# Editing a minibinder against a DUF4258 protein

The target is a bacterial DUF4258 domain-containing protein: MLCHDDTIRMTQHMALRCRERRIRYNDIKNAIITGEIIENYPDDYPQPSCLVLGDTLNGMPIHVVAGVSDEALWLITAYYPDRDMWEADLKTRKEH

The starting design is a 79-residue minibinder: HDEVEILLFKDIGDVIIIVFRYKGKDFAAIYEKQDKELSIYPVVNGIAFVEGIKPLMILYLDDVEKNIDRIKEEVKKLV

A model of the two together, with the target as the first chain:
Amino acid sequence: MLCHDDTIRMTQHMALRCRERRIRYNDIKNAIITGEIIENYPDDYPQPSCLVLGDTLNGMPIHVVAGVSDEALWLITAYYPDRDMWEADLKTRKEH
Amino acid sequence: HDEVEILLFKDIGDVIIIVFRYKGKDFAAIYEKQDKELSIYPVVNGIAFVEGIKPLMILYLDDVEKNIDRIKEEVKKLV
Repeated sequence: MLCHDDTIRMTQHMALRCRERRIRYNDIKNAIITGEIIENYPDDYPQPSCLVLGDTLNGMPIHVVAGVSDEALWLITAYYPDRDMWEADLKTRKEH
Repeated sequence: HDEVEILLFKDIGDVIIIVFRYKGKDFAAIYEKQDKELSIYPVVNGIAFVEGIKPLMILYLDDVEKNIDRIKEEVKKLV
């Protein structure tokens, strides 16, 4: 996965959500660089995508949804995972 | 045959991503469950959610699947 500043693209949607949720760009970068891909979607249309679990710079767990193209990593959205949707490890989906 | 196609419906837990096709144009939608907000964007050069592109439409709904026919009708208005 490409993790250089010039290959990461902030989408309009991501920028809006990060402002609302007070998640900074450097928090997203830290989560991607030091985190783990917990779900991979290689067959997504129009481009492959993935779900990353990582931490903000102050240690708060976040999910990042990113699209992958030949040219760049597209930051789609980021959020603090909802415990109603995820088990305590924040990478195992709850059923129902 | 005047139908909106769903090319992708992906529930990622906190987020649902949907890609629609209508009359040869593709639209990428993202529903964020925490906000009950569906935002619909054009697909540009094979890329969804492009930098600097504002949503074409924003809808507020409690449930995407229960409202899927309504969402499809709104997508038709974009063409």

The site on the target combines a helix carrying His13, Arg17 and Arg21, strands carrying Tyr41, Leu51, Val65, Thr77 and Tyr79, and loops that include Asp44, Tyr45 and Trp86. All structures and binding effects here are computed rather than measured. Each mutant is compared with the parent sequence, the best design so far.

## Val43Ile

What does Val43Ile do to binding? It leaves predicted binding about unchanged. Both side chains rest against the target's Pro46 from a binder loop, so the extra carbon finds no new partner. Valine stays.

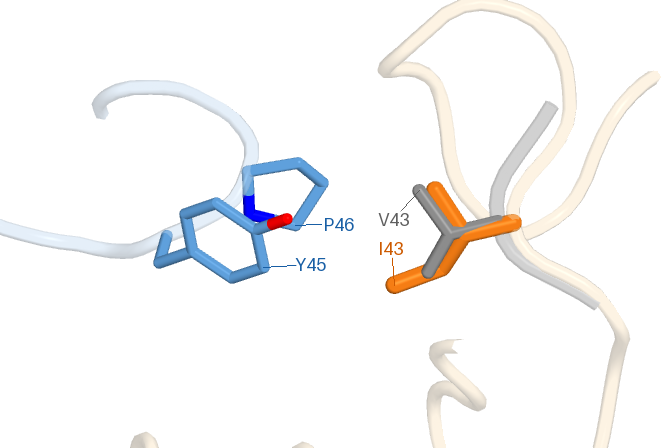
Val43Ile, with the old side chain in gray, the new one in orange, and target Tyr45 and Pro46 in blue. In every panel, a dashed line is a polar contact in that particular model; only those that persist from model to model count as bonds in the text.

## Ile30Ser

Is Ile30Ser a gain, a loss or a wash? A predicted loss. Isoleucine, on the binder's third strand, lies against target His13 and Thr77, while serine reaches only His13. A small polar group probably covers this patch less well, and isoleucine stays.

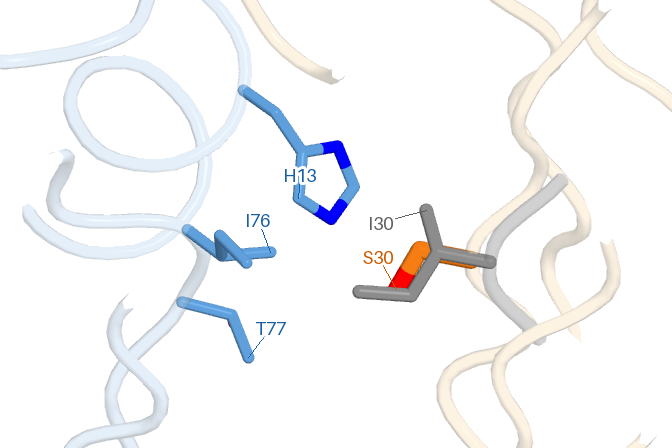
Ile30Ser beside target His13, Ile76 and Thr77.

## Lys10Arg

How does Lys10Arg fare against the parent sequence? It is predicted to fare better. Like lysine, this first-strand arginine leans on target Tyr41 and Asp44 and forms a salt bridge with the latter.

The gains appear next door: binder Asp11 pairs with target Arg93, and binder Ile12 reaches target Ser49 and Cys50. Arginine's broad, flat tip may seat the strand more favorably. The edit joins the parent sequence.

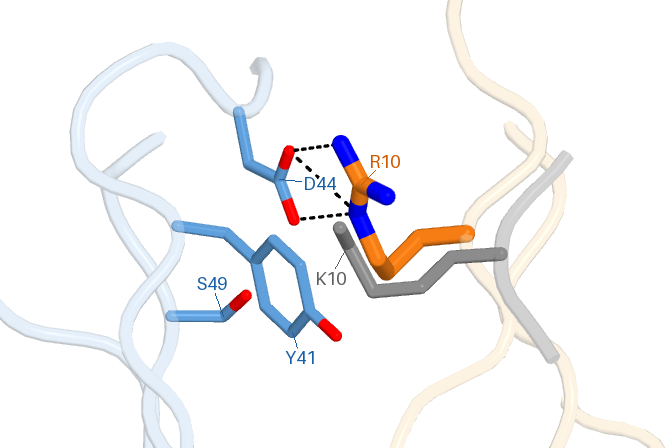
Lys10Arg with target Tyr41, Asp44 and Ser49.

## Asp14Ile

What does Asp14Ile do to binding? It severely impairs predicted binding. The binder's loop aspartate hydrogen-bonds to target Trp86 and the backbone of target Asp82. It also touches target Tyr79 and Met85, and bonds to Tyr79 through its own backbone.

Isoleucine merely rests on Tyr79. Its side chain cannot accept hydrogen bonds, which likely explains the drop. Aspartate stays.

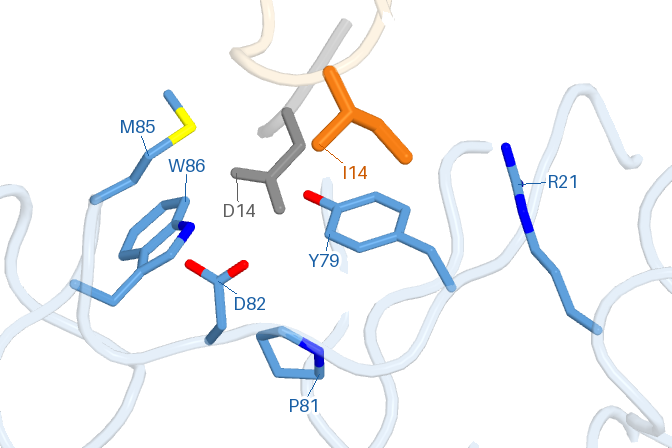
Asp14Ile among target Tyr79, Asp82, Met85 and Trp86.

## Glu37Tyr

Quick check on Glu37Tyr: gain, loss or wash? A computed wash. This fourth-strand position trades a salt bridge with target Arg17 for packing against the same residue. One may offset the other, and the edit is set aside.

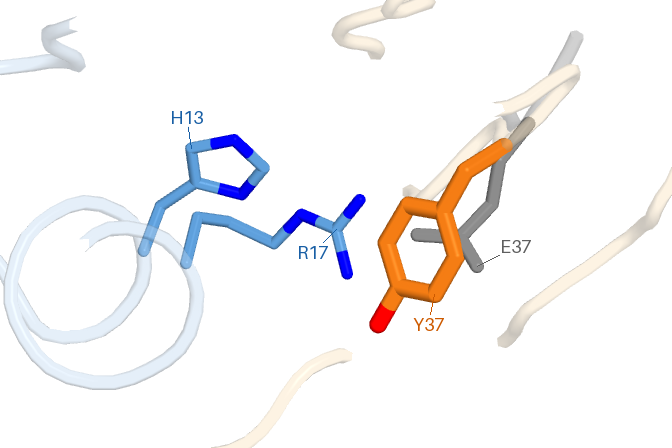
Glu37Tyr near target His13 and Arg17.

## Lys54Arg

How does the Lys54Arg mutant compare? It is expected to bind about equally well. Either positive side chain only grazes target Gln12 from this loop, so the swap seems to have little to act on. Lysine stays.

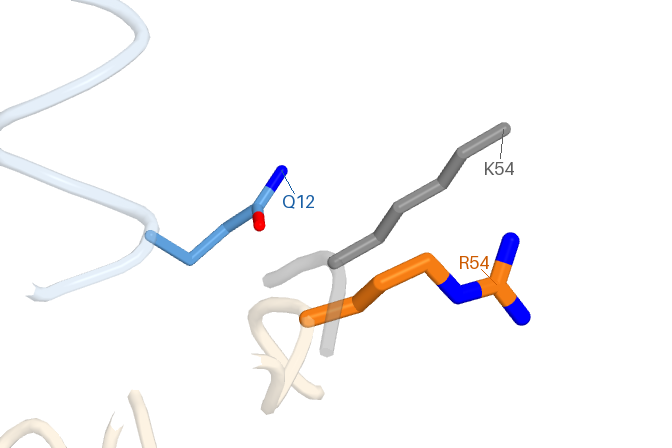
Lys54Arg with target Gln12.

## Arg10Pro

What happens to binding with Arg10Pro? It is predicted to weaken sharply. Proline gives up the contact with target Tyr41 and the salt bridge to target Asp44, which it hardly reaches. Farther off, binder Asp14 and Arg21 lose hydrogen bonds to target Asp82 and Tyr45, respectively.

Proline lacks a backbone NH and fits strands poorly, so distortion may add to the cost of the missing charge. Arginine stays.

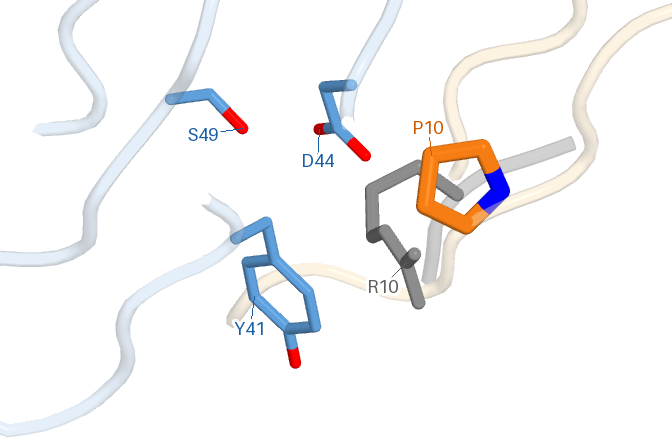
Arg10Pro beside target Tyr41, Asp44 and Ser49.

## Glu51Lys

Gain, loss or wash for Glu51Lys? A predicted wash. This loop residue lies against target Met10 with either charge, suggesting that charge matters little here. The parent sequence is unchanged.

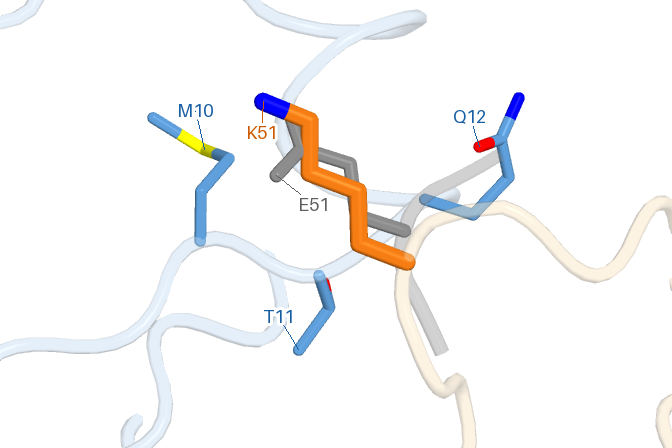
Glu51Lys with target Met10, Thr11 and Gln12.

## Val15Tyr

How does Val15Tyr fare? Far worse, by prediction. Valine, on the binder's second strand, just brushes target Val65 and Thr77, whereas tyrosine presses against target Val65 and Tyr79.

Binder Asp14 now sits close to the like charge of target Asp82, but that also happens in harmless mutants. The ring may be too bulky, though the contacts alone don't establish this. Valine stays.

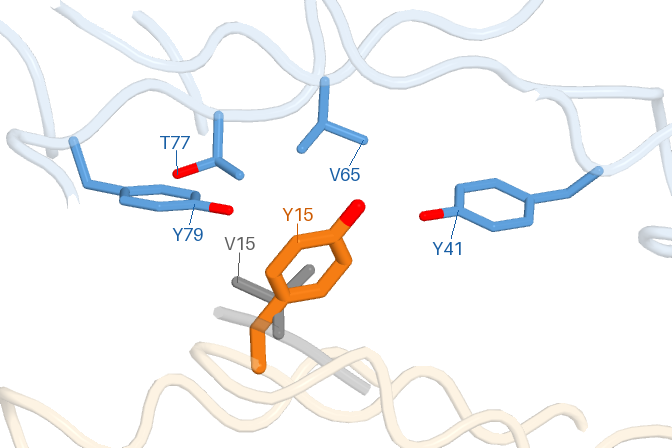
Val15Tyr among target Tyr41, Val65, Thr77 and Tyr79.

## Glu51Phe

What does Glu51Phe do? It leaves modelled binding about where it was. The ring keeps glutamate's contact with target Met10 and adds target Thr11, to no evident benefit. The edit is not kept.

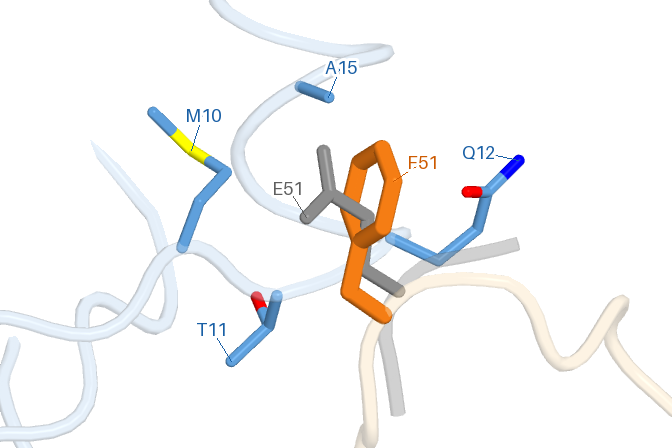
Glu51Phe near target Met10, Thr11, Gln12 and Ala15.

## Pro55Ile

Is Pro55Ile a gain, a loss or a wash? The prediction is a wash. Neither residue makes lasting contact with the target from this loop position, and proline stays.

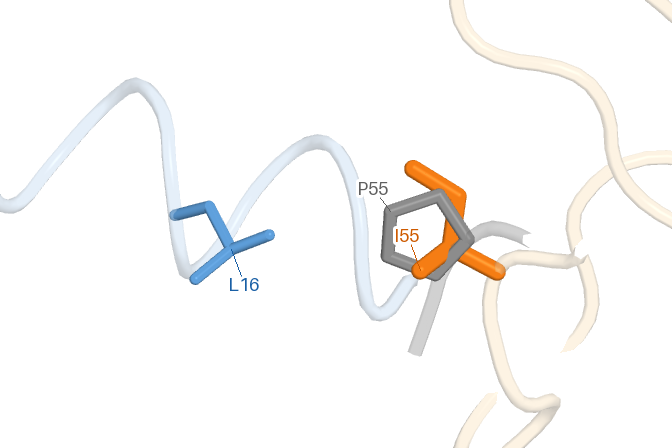
Pro55Ile with target Leu16.

## Tyr41Leu

How does the binder fare with Tyr41Leu? About equally, in the model. Its fourth-strand tyrosine touches and hydrogen-bonds to target His13, while leucine has no stable partner. Those contacts appear dispensable, but removing them brings no advantage, so tyrosine stays.

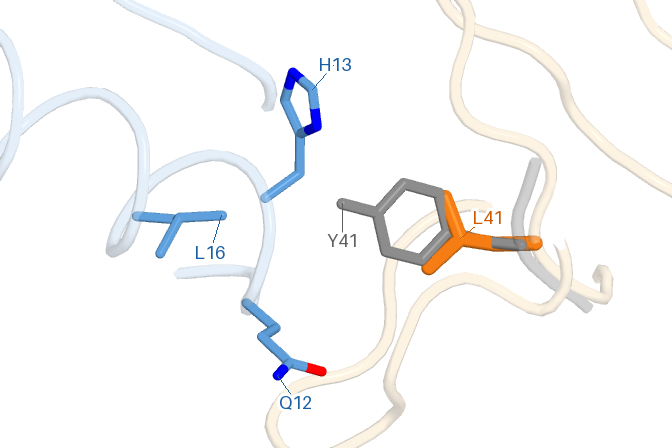
The binder's Tyr41Leu near target Gln12, His13 and Leu16.

## Val15Leu

What does Val15Leu do to binding? Predicted binding hardly moves. Leucine settles against target Val65 and Thr77, which valine only skims, while binder Ile30 loses touch with Thr77. There seems to be room for a modestly larger aliphatic group, unlike tyrosine, but no reward. Valine stays.

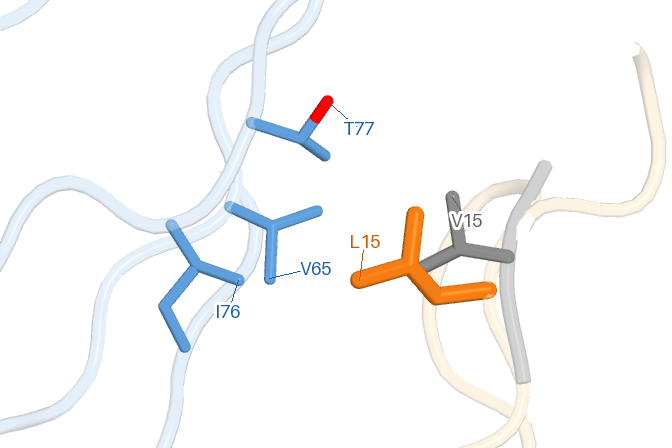
Val15Leu beside target Val65, Ile76 and Thr77.

## Glu32Ala

Quick check on Glu32Ala: gain, loss or wash? A computed loss. From the third strand, glutamate hydrogen-bonds to target His13 and Thr77 and forms salt bridges with target Arg17 and Arg21. Alanine keeps only a faint contact with that Arg21.

The carboxylate probably matters because it complements the positive helix while linking it to a target strand. Glutamate stays.

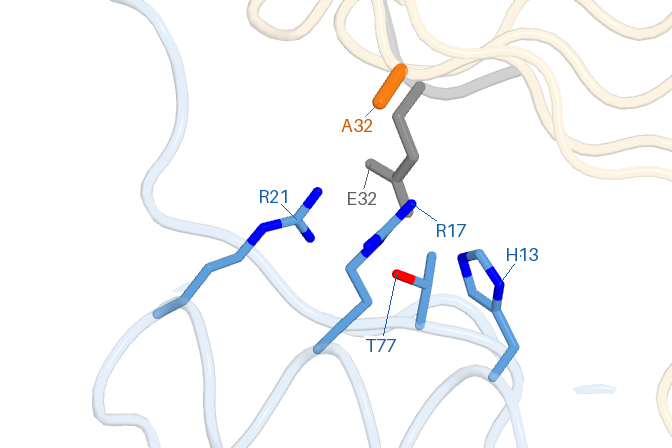
Glu32Ala among target His13, Arg17, Arg21 and Thr77.

## Gly52Pro

How does Gly52Pro compare with the parent sequence? It is predicted to bind better. Both residues scarcely reach target Gln12, but the surrounding loop changes its grip. Binder Phe49 gains a backbone-to-backbone hydrogen bond with target His13, and binder Val50 meets target Thr11 and Trp74, although binder Glu51 leaves target Met10.

Glycine is flexible and proline is constrained, so the edit may hold the loop in a useful shape. It joins Arg10 in the parent sequence.

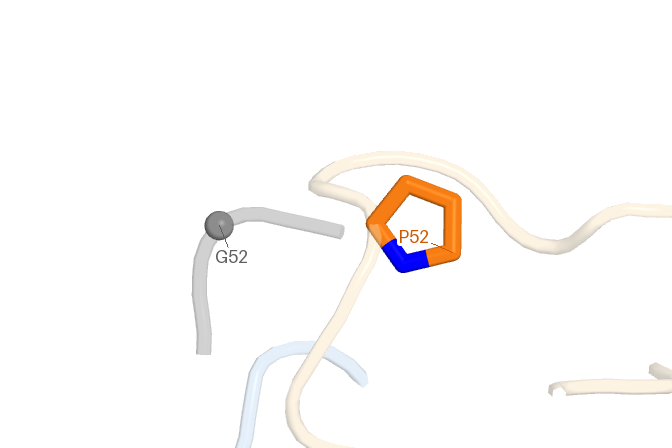
Gly52Pro, with the old binder overlaid on the new pose and no target residue near enough to draw.

## Leu61Lys

What effect does Leu61Lys have? Essentially none on predicted binding. Neither side chain engages the target consistently from this spot on the fifth strand. Leucine stays.

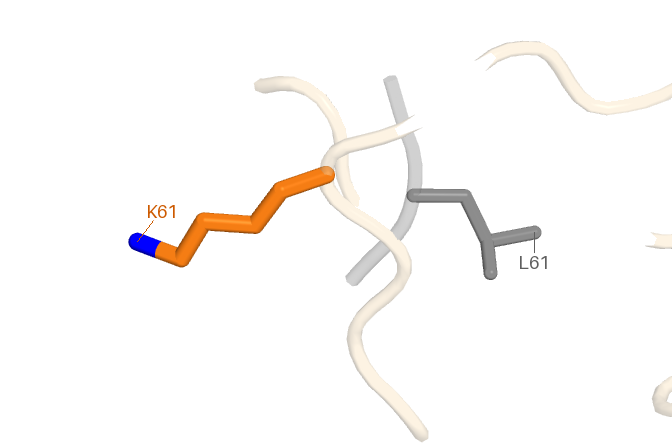
Leu61Lys, with no target residue close enough to show.

## Gln34Ile

Gain, loss or wash for Gln34Ile? A modelled wash. The loop glutamine hydrogen-bonds to the backbone of target Tyr80, whereas isoleucine leans on target Tyr79. It looks like an even trade, and glutamine stays.

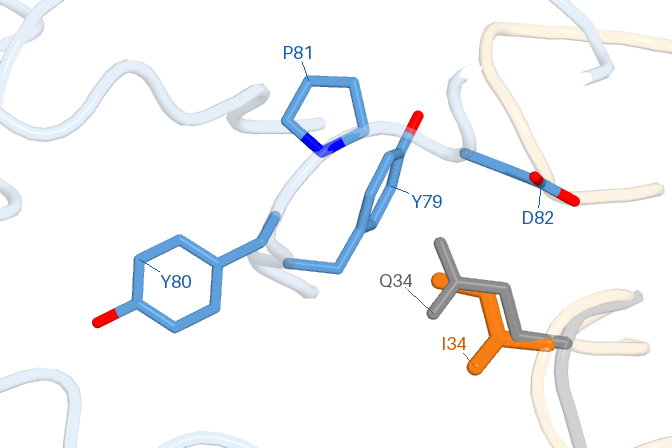
Gln34Ile with target Tyr79, Tyr80, Pro81 and Asp82.

## Asp14Ile alongside Pro52

How does Asp14Ile fare now that the parent sequence carries Pro52? Its predicted binding is again far worse. Isoleucine still touches target Tyr79, but loses target Met85 and the hydrogen bonds to target Tyr79, Asp82 and Trp86. The proline apparently cannot compensate, and aspartate stays.

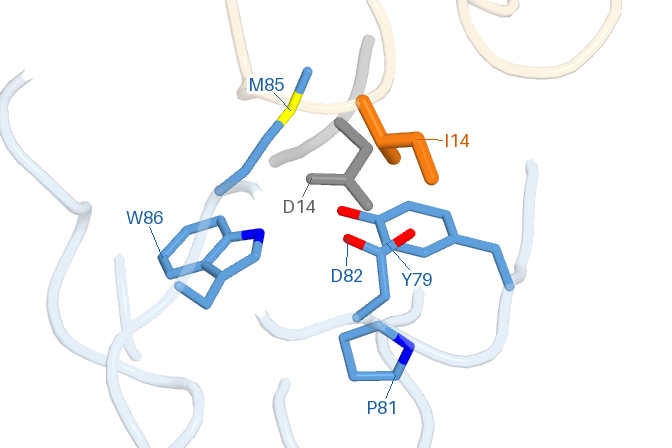
Asp14Ile beside target Tyr79, Pro81, Asp82, Met85 and Trp86.

## What this target wants from a binder

The best design carries Lys10Arg and Gly52Pro and is predicted to bind far better than the start, with a confidently modelled interface.

Its sequence is: HDEVEILLFRDIGDVIIIVFRYKGKDFAAIYEKQDKELSIYPVVNGIAFVEPIKPLMILYLDDVEKNIDRIKEEVKKLV

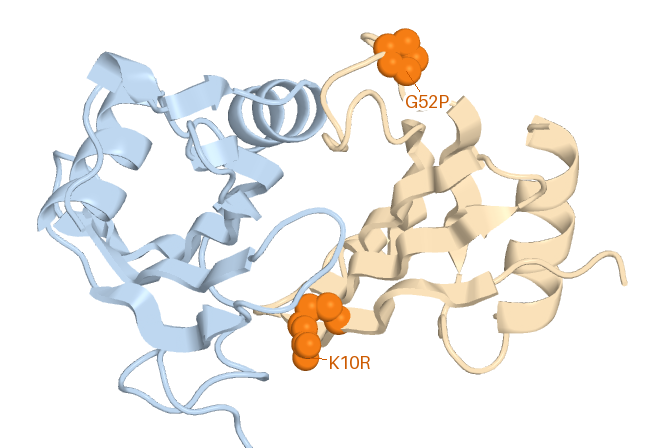
The final complex, with the target in pale blue, the binder in pale orange, and the side chains from Lys10Arg and Gly52Pro as orange spheres.

The predictions favor charged binder residues with well-matched partners: arginine at 10 against target Tyr41 and Asp44, aspartate at 14 for target Trp86 and the Asp82 backbone, and glutamate at 32 facing the target's positive helix. They also favor hydrophobic isoleucine over serine at binder position 30, a modest aliphatic residue at 15, and proline at 52, where it seems to help its neighbors make contact.

They argue against proline in the binder's strand at 10, a bulky tyrosine at 15, and nonpolar replacements for the acids at 14 and 32. The edits tried at binder positions 34, 37, 41, 43, 51, 54, 55 and 61 make little computed difference, even where a contact appears or disappears.